The binder covered a largely hydrophobic stretch of helices and neighbouring strands, dotted with charged side chains, on an HTH merR-type domain-containing protein from Lacticaseibacillus nasuensis.

Target sequence: MDRRFTEKLQDLDLSMGIGETSRVTGASQAQIRYWEKKGIITSFRREDGGNKRFNLNNVATIIFVQTMVEEGYTLAKAAALARQRLAQHDVIKHFIRERLQEYDETGTGVRANLGPLANDPGYDVVATIGEHVTIEKVKRAQEKG

The starting design was a 63-residue, three-helix minibinder: MSEFIFAIIEGKKPTLKEESISYLEDLLIVLKRLEDRLSDSDKKLIPQIEIAIKILESLPDNQ

Predicted starting complex, target first:
Amino acid sequence: MDRRFTEKLQDLDLSMGIGETSRVTGASQAQIRYWEKKGIITSFRREDGGNKRFNLNNVATIIFVQTMVEEGYTLAKAAALARQRLAQHDVIKHFIRERLQEYDETGTGVRANLGPLANDPGYDVVATIGEHVTIEKVKRAQEKG
Amino acid sequence: MSEFIFAIIEGKKPTLKEESISYLEDLLIVLKRLEDRLSDSDKKLIPQIEIAIKILESLPDNQ
Repeated sequence: MDRRFTEKLQDLDLSMGIGETSRVTGASQAQIRYWEKKGIITSFRREDGGNKRFNLNNVATIIFVQTMVEEGYTLAKAAALARQRLAQHDVIKHFIRERLQEYDETGTGVRANLGPLANDPGYDVVATIGEHVTIEKVKRAQEKG
Repeated sequence: MSEFIFAIIEGKKPTLKEESISYLEDLLIVLKRLEDRLSDSDKKLIPQIEIAIKILESLPDNQ
């Protein structure tokens, strides 16, 4: 994963210290430090140094690894599954940022315009979420000058 | 326990849809537990992720 992609993920600007990470995950601070030593999660520091910070992906990884270890998996296997899931699906946050910015609440639910269809650029993809979910190709209204 | 984790435990190959929802659900858990400490901008992630999950859940399974 290159640096630019990693920077986009950190655009969520969500991080917390080890105490808050412990509270949110239920993991002890000692366990969090141990998993950091094992390379399962990677902390960072703000530009001015400061205390260690844990981003959203780190915290979600802790929750996932706890679940897998509780189910009887080794730490090594749990970590490998966490890395695979993150590597394959980390880009979903980019999709959410890029495509799910525009939605409207309706009387019956939510209407989300996901934006242009690349192979047919005169159309948008629109999801309507209510009692049912529909996904439609909708011709974009032309702007009149 | 997500369907992704259930599939792994059962020795089945999880679908990409199940894995995607599992990832989003874990993000949502963290965000909801931080709720009162989120900025207004970060709070918007909660409904955005919920919408994404609902859209994924609506996609047909390969039958």

All structures and binding outcomes here were computed, and none was measured. Each mutant was made from and compared with the incumbent, the best design up to that point. Changed residues belong to the binder, and the residues they touched belong to the target.

The first mutant changed serine 22 to leucine and arginine 37 to glycine, both in the second helix. Ser22 had hydrogen-bonded to Arg85, and Arg37 had formed a salt bridge with Glu20 while lying near Arg23. Predicted affinity decreased sharply. The binder could not be placed reliably, perhaps because both side-chain polar interactions were removed and glycine tends to destabilize helices.

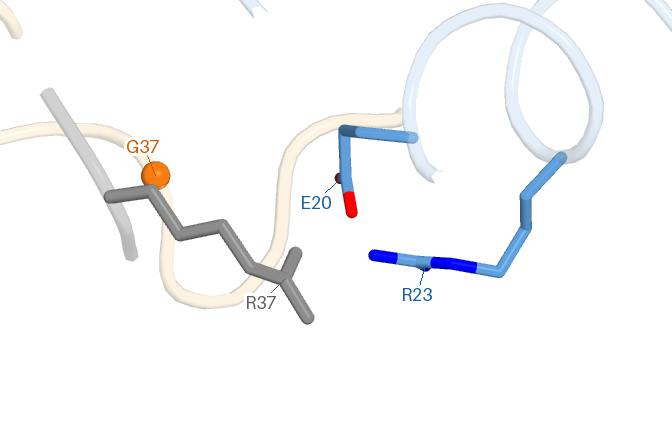
Arginine 37 to glycine, with the old side chain in gray, the new residue in orange and target Glu20 and Arg23 in blue. Each close-up shows one of several predicted models, with close polar atoms joined by dashes; the text follows the consensus of the predictions, so the two can differ.

In the first helix, isoleucine 8 to methionine replaced a residue that had rested against Met68, Tyr73 and Leu81. Computed binding went down steeply. Met8 kept a backbone hydrogen bond to Tyr73 but packed only against Leu81, suggesting that its flexible, unbranched chain filled this patch less well.

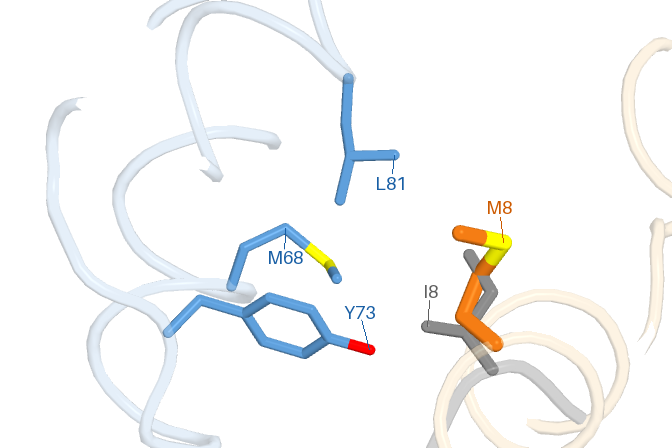
Isoleucine 8 to methionine, beside target Met68, Tyr73 and Leu81.

Leucine 45 to isoleucine and isoleucine 51 to threonine came together in the third helix. Leu45 had lacked a steady partner, whereas Ile51 had nestled among Leu100, Tyr103, Val110 and Ile129. The mutant was less likely to bind, by the model. Ile45 reached Lys8 and Leu9, but Thr51 only grazed its pocket. A small polar residue in that greasy site may have cost more than the new contacts returned.

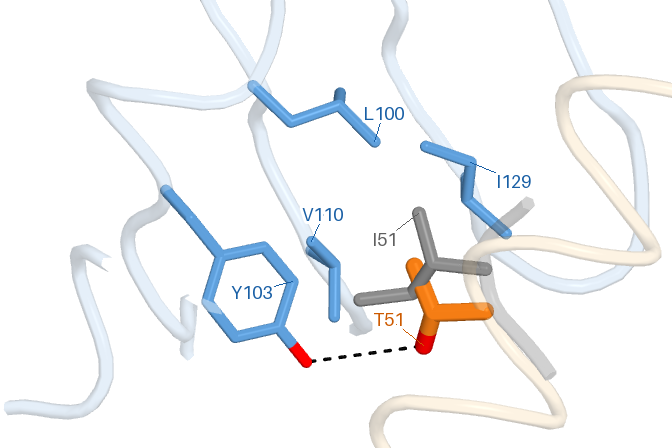
Isoleucine 51 to threonine, among target Leu100, Tyr103, Val110 and Ile129.

Valine 30 to isoleucine enlarged a second-helix residue that had touched Leu56, Val59 and Ala60. Predicted affinity stayed about level, and the incumbent was retained. Ile30 additionally reached Val24 and Ile63, with no evident benefit.

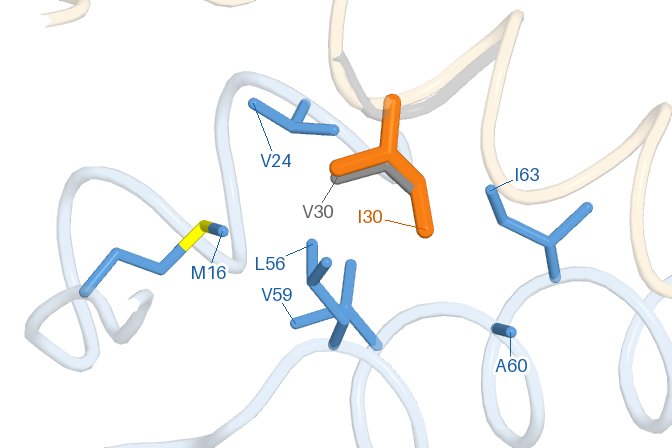
Valine 30 to isoleucine, with target Val24, Leu56, Val59, Ala60 and Ile63.

Serine 20 to lysine replaced a small residue that had hydrogen-bonded to His89. By the model, this mutant was far less likely to bind. No dependable bound arrangement emerged, possibly because the position had little room for a long, charged chain.

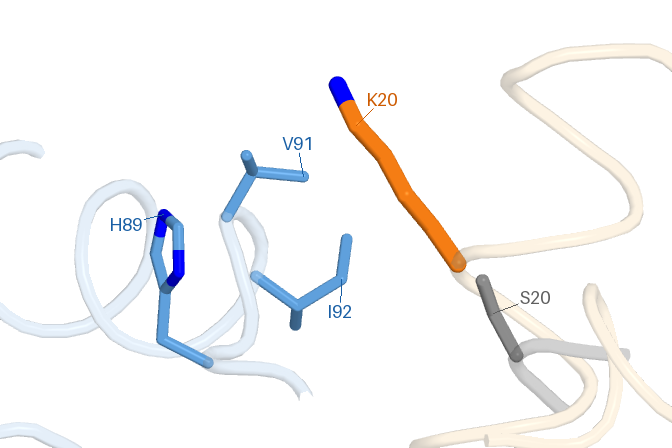
Serine 20 to lysine, near target His89, Val91 and Ile92.

Another mutant paired leucine 16 to alanine with serine 20 to tyrosine. Leu16 had brushed His89, the hydrogen-bond partner of Ser20. Computed binding went far down. Tyr20 lay against Gln88, Val91 and Ile92 without that bond, while the binder's Phe4 and Ile5 left target Phe64 for Phe95. The bulky ring may have shifted the binder, although the alanine could also have contributed.

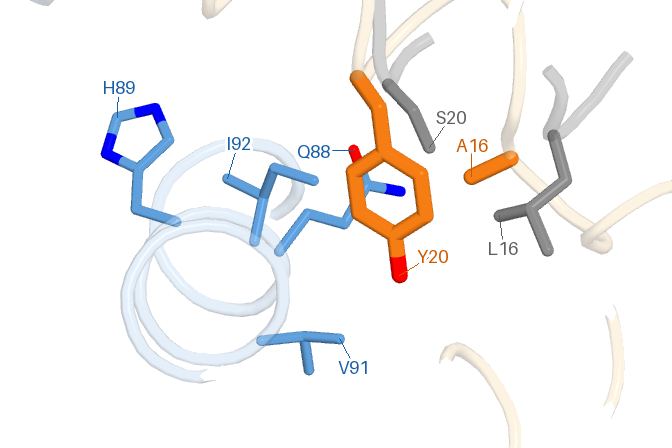
Serine 20 to tyrosine and leucine 16 to alanine, with target Gln88, His89, Val91 and Ile92.

Aspartate 26 to asparagine neutralized a second-helix residue that had formed a salt bridge with Arg85. Predicted affinity decreased greatly. Asn26 hydrogen-bonded to the backbone of Ala60 instead, and the binder's first helix lost contacts. Since the two side chains are nearly the same size, the missing charge was the likely cause.

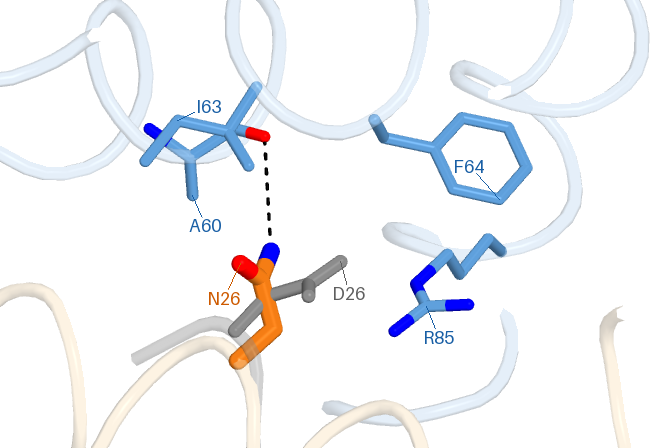
Aspartate 26 to asparagine, with target Ala60, Ile63, Phe64 and Arg85.

Glutamine 48 to alanine shortened a third-helix residue in light contact with Ile96, Leu100, Gln101 and Tyr103. Computed binding went down. Ala48 skimmed only Ile96 and Leu100, so the reach or polar tip of glutamine probably mattered despite its loose fit.

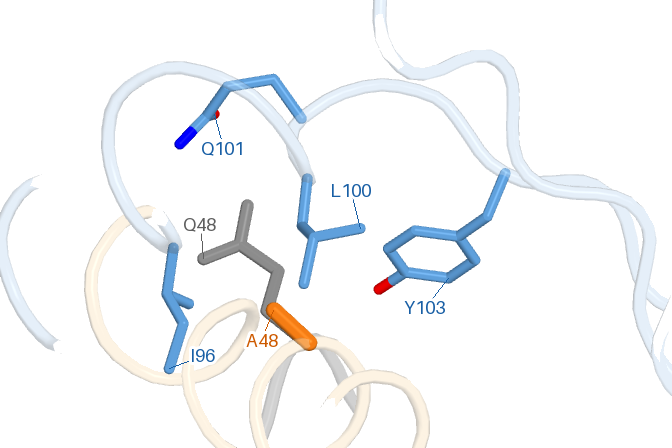
Glutamine 48 to alanine, near target Ile96, Leu100, Gln101 and Tyr103.

Leucine 27 to valine was combined with isoleucine 55 to lysine. Leu27 had lightly touched Leu56, Asn57 and Ala60, and Ile55 had sat on the strand residues Ala127 and Ile129. The result was much less likely to bind, by the model, and had no reliable placement. A charge on the nonpolar strand surface was a plausible cause, but the changes were not tried separately.

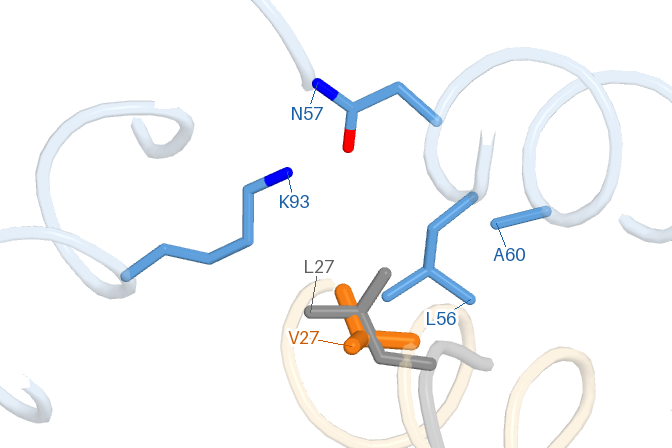
Leucine 27 to valine, laid onto the earlier design's pose beside target Leu56, Asn57, Ala60 and Lys93.

Glutamate 19 to phenylalanine was combined with valine 30 to alanine. Glu19 had lain against Arg85 and His89, and Val30 against Leu56, Val59 and Ala60. Predicted affinity increased, and this mutant became the incumbent. Phe19 packed along Gln84, Arg85 and Gln88, Ala30 made only faint contact, and the binder's Asp26 gained Ala60 and Ile63. The ring may have covered the nonpolar stems of those long side chains, or alanine may have let the helix settle closer.

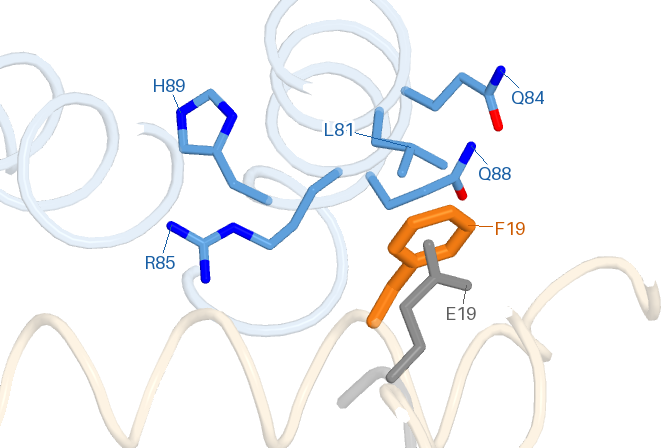
Glutamate 19 to phenylalanine, with target Leu81, Gln84, Arg85, Gln88 and His89.

Serine 22 to valine and arginine 33 to glutamate followed. Ser22 had hydrogen-bonded to Arg85, and Arg33 to the backbone of Val24. Computed binding went down sharply, leaving the bound arrangement uncertain. Neither new side chain normally donates a hydrogen bond, so both polar links were probably disrupted.

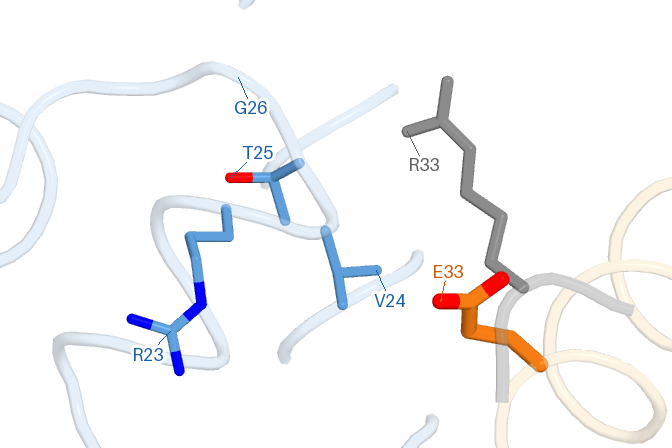
Arginine 33 to glutamate, beside target Arg23, Val24, Thr25 and Gly26.

The next mutant changed isoleucine 29 to valine and arginine 37 to isoleucine. Ile29 had touched Ile63, and Arg37 had paired with Glu20. Predicted affinity decreased. Val29 still met Ile63, but Ile37 found no lasting partner, making the lost salt bridge the likelier explanation.

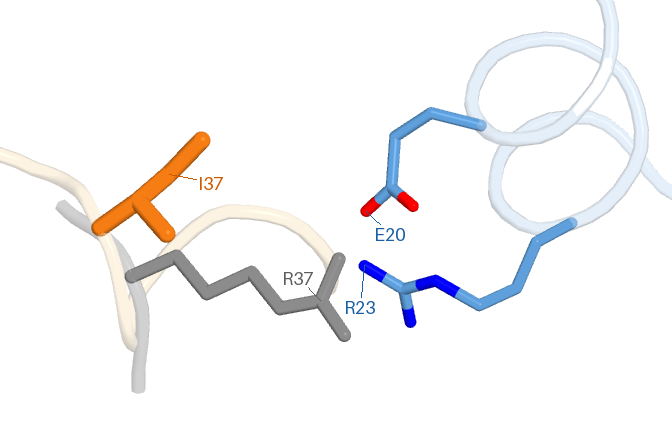
Arginine 37 to isoleucine, near target Glu20 and Arg23.

Serine 22 to tryptophan and isoleucine 51 to valine altered a hydrogen-bond partner of Arg85 and the occupant of the pocket by Tyr103. By the model, the mutant was far less likely to bind. Trp22 leaned on Phe64 and Arg85 without hydrogen bonds, and Val51 scarcely reached Val110 and Ile129. Lost polar bonding and an underfilled pocket could both have contributed.

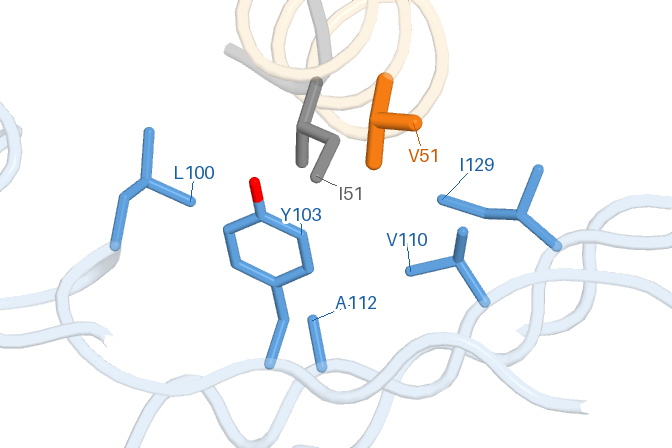
Isoleucine 51 to valine, among target Leu100, Tyr103, Val110 and Ile129.

Aspartate 26 to asparagine was tried again in the newer incumbent, where Asp26 had touched Ala60 and Ile63 besides bridging to Arg85. Computed binding went down steeply. Asn26 hydrogen-bonded to Arg85 and the Ala60 backbone, while the binder's Tyr23 lost its bond to Asn57. A neutral hydrogen bond apparently could not replace the charge pair.

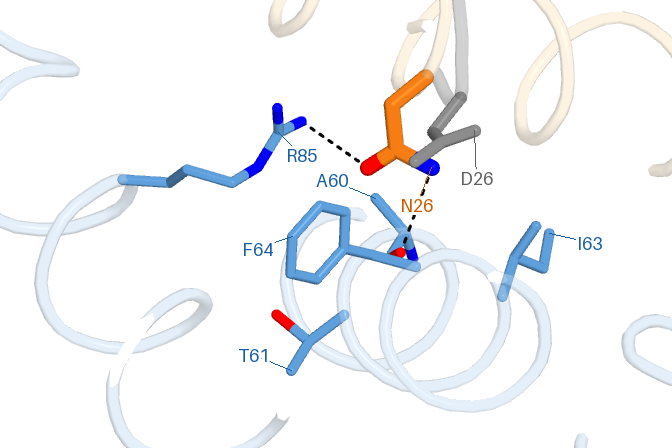
Aspartate 26 to asparagine, beside target Ala60, Thr61, Ile63, Phe64 and Arg85.

Aspartate 26 to methionine and isoleucine 51 to phenylalanine replaced the salt-bridge partner of Arg85 and the residue enclosed by Leu100, Tyr103, Val110 and Ile129. Predicted affinity decreased greatly, and no trustworthy complex emerged. Loss of the charge would fit the asparagine results, and the ring may also have crowded the pocket.

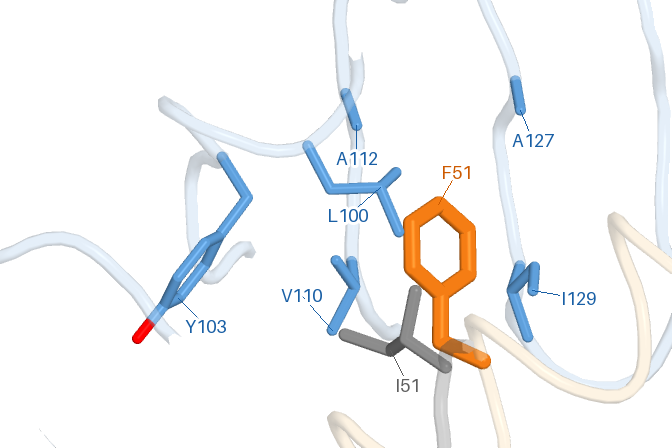
Isoleucine 51 to phenylalanine, among target Leu100, Tyr103, Val110, Ala112, Ala127 and Ile129.

Isoleucine 8 to leucine and isoleucine 9 to lysine changed neighbours in the first helix. Ile8 had contacted Tyr73 and Leu81, while Ile9 had only brushed Tyr73. The mutant was more likely to bind, by the model, and became the incumbent. Leu8 added Met68 to those contacts, and Lys9 formed a salt bridge with Glu71. Either the fuller packing or the new charge pair could have been responsible.

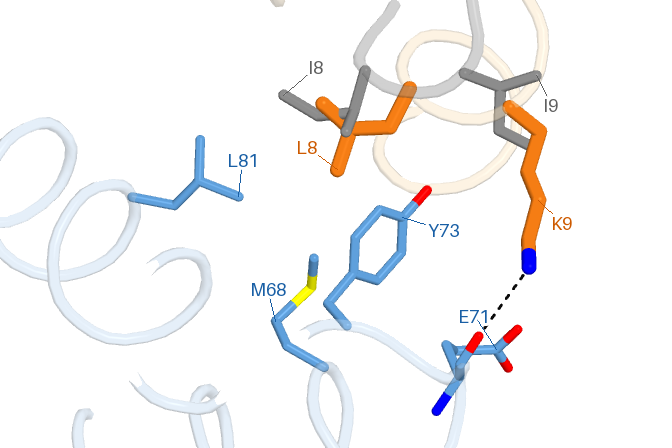
Isoleucine 8 to leucine and isoleucine 9 to lysine, with target Met68, Glu71, Tyr73 and Leu81.

Phenylalanine 4 to valine shrank a first-helix residue that had rested on Phe64 and Met68. Computed binding went up, and the change was kept. Val4 still touched Phe64 and the binder's Arg37 gained packing against Glu20, but its Leu8 lost Met68 and Leu81. These contacts did not readily explain the gain.

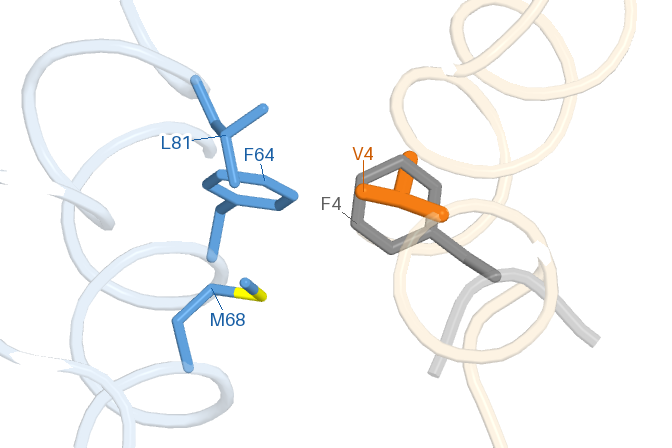
Phenylalanine 4 to valine, near target Phe64, Met68 and Leu81.

That mutant was the best design overall, with a predicted affinity far above that of the start. It carried Val4, Leu8, Lys9, Phe19 and Ala30, and its interface was modelled with confidence, although the Lys9 salt bridge was not among its steady contacts.

Final sequence: MSEVIFALKEGKKPTLKEFSISYLEDLLIALKRLEDRLSDSDKKLIPQIEIAIKILESLPDNQ

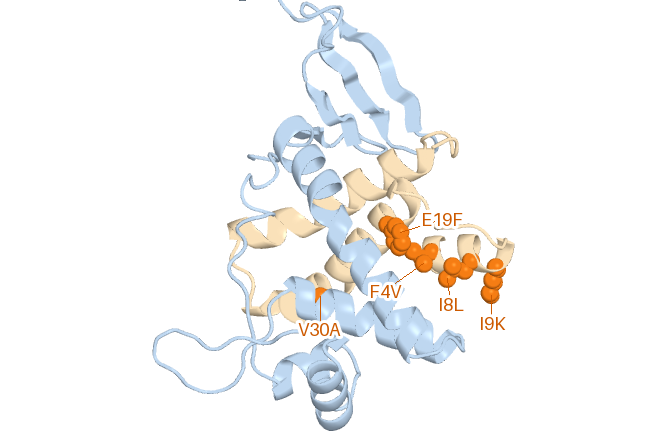
The whole final complex, with the target in pale blue, the binder in pale orange and side chains that differ from the start as orange spheres.

The predictions favored a binder whose second helix held target Arg85 with a negative charge at position 26 and a small hydrogen-bonding residue at 22. They also favored keeping serine at 20 and arginines at 33 and 37, facing the target's Val24 backbone and Glu20. In the third helix, isoleucines at 51 and 55 suited the hydrophobic strands, and glutamine was preferred to alanine at 48. In the first, valine was preferred to phenylalanine at 4. Leucine at 8 with lysine at 9, and phenylalanine at 19 with alanine at 30, were favored as pairs.

Single changes argued against neutralizing position 26 or placing lysine at 20 or methionine at 8. Less directly, paired changes argued against a bulky ring at 20, hydrophobic residues at 22, removing either arginine, a smaller, polar or aromatic residue at 51, and lysine at 55.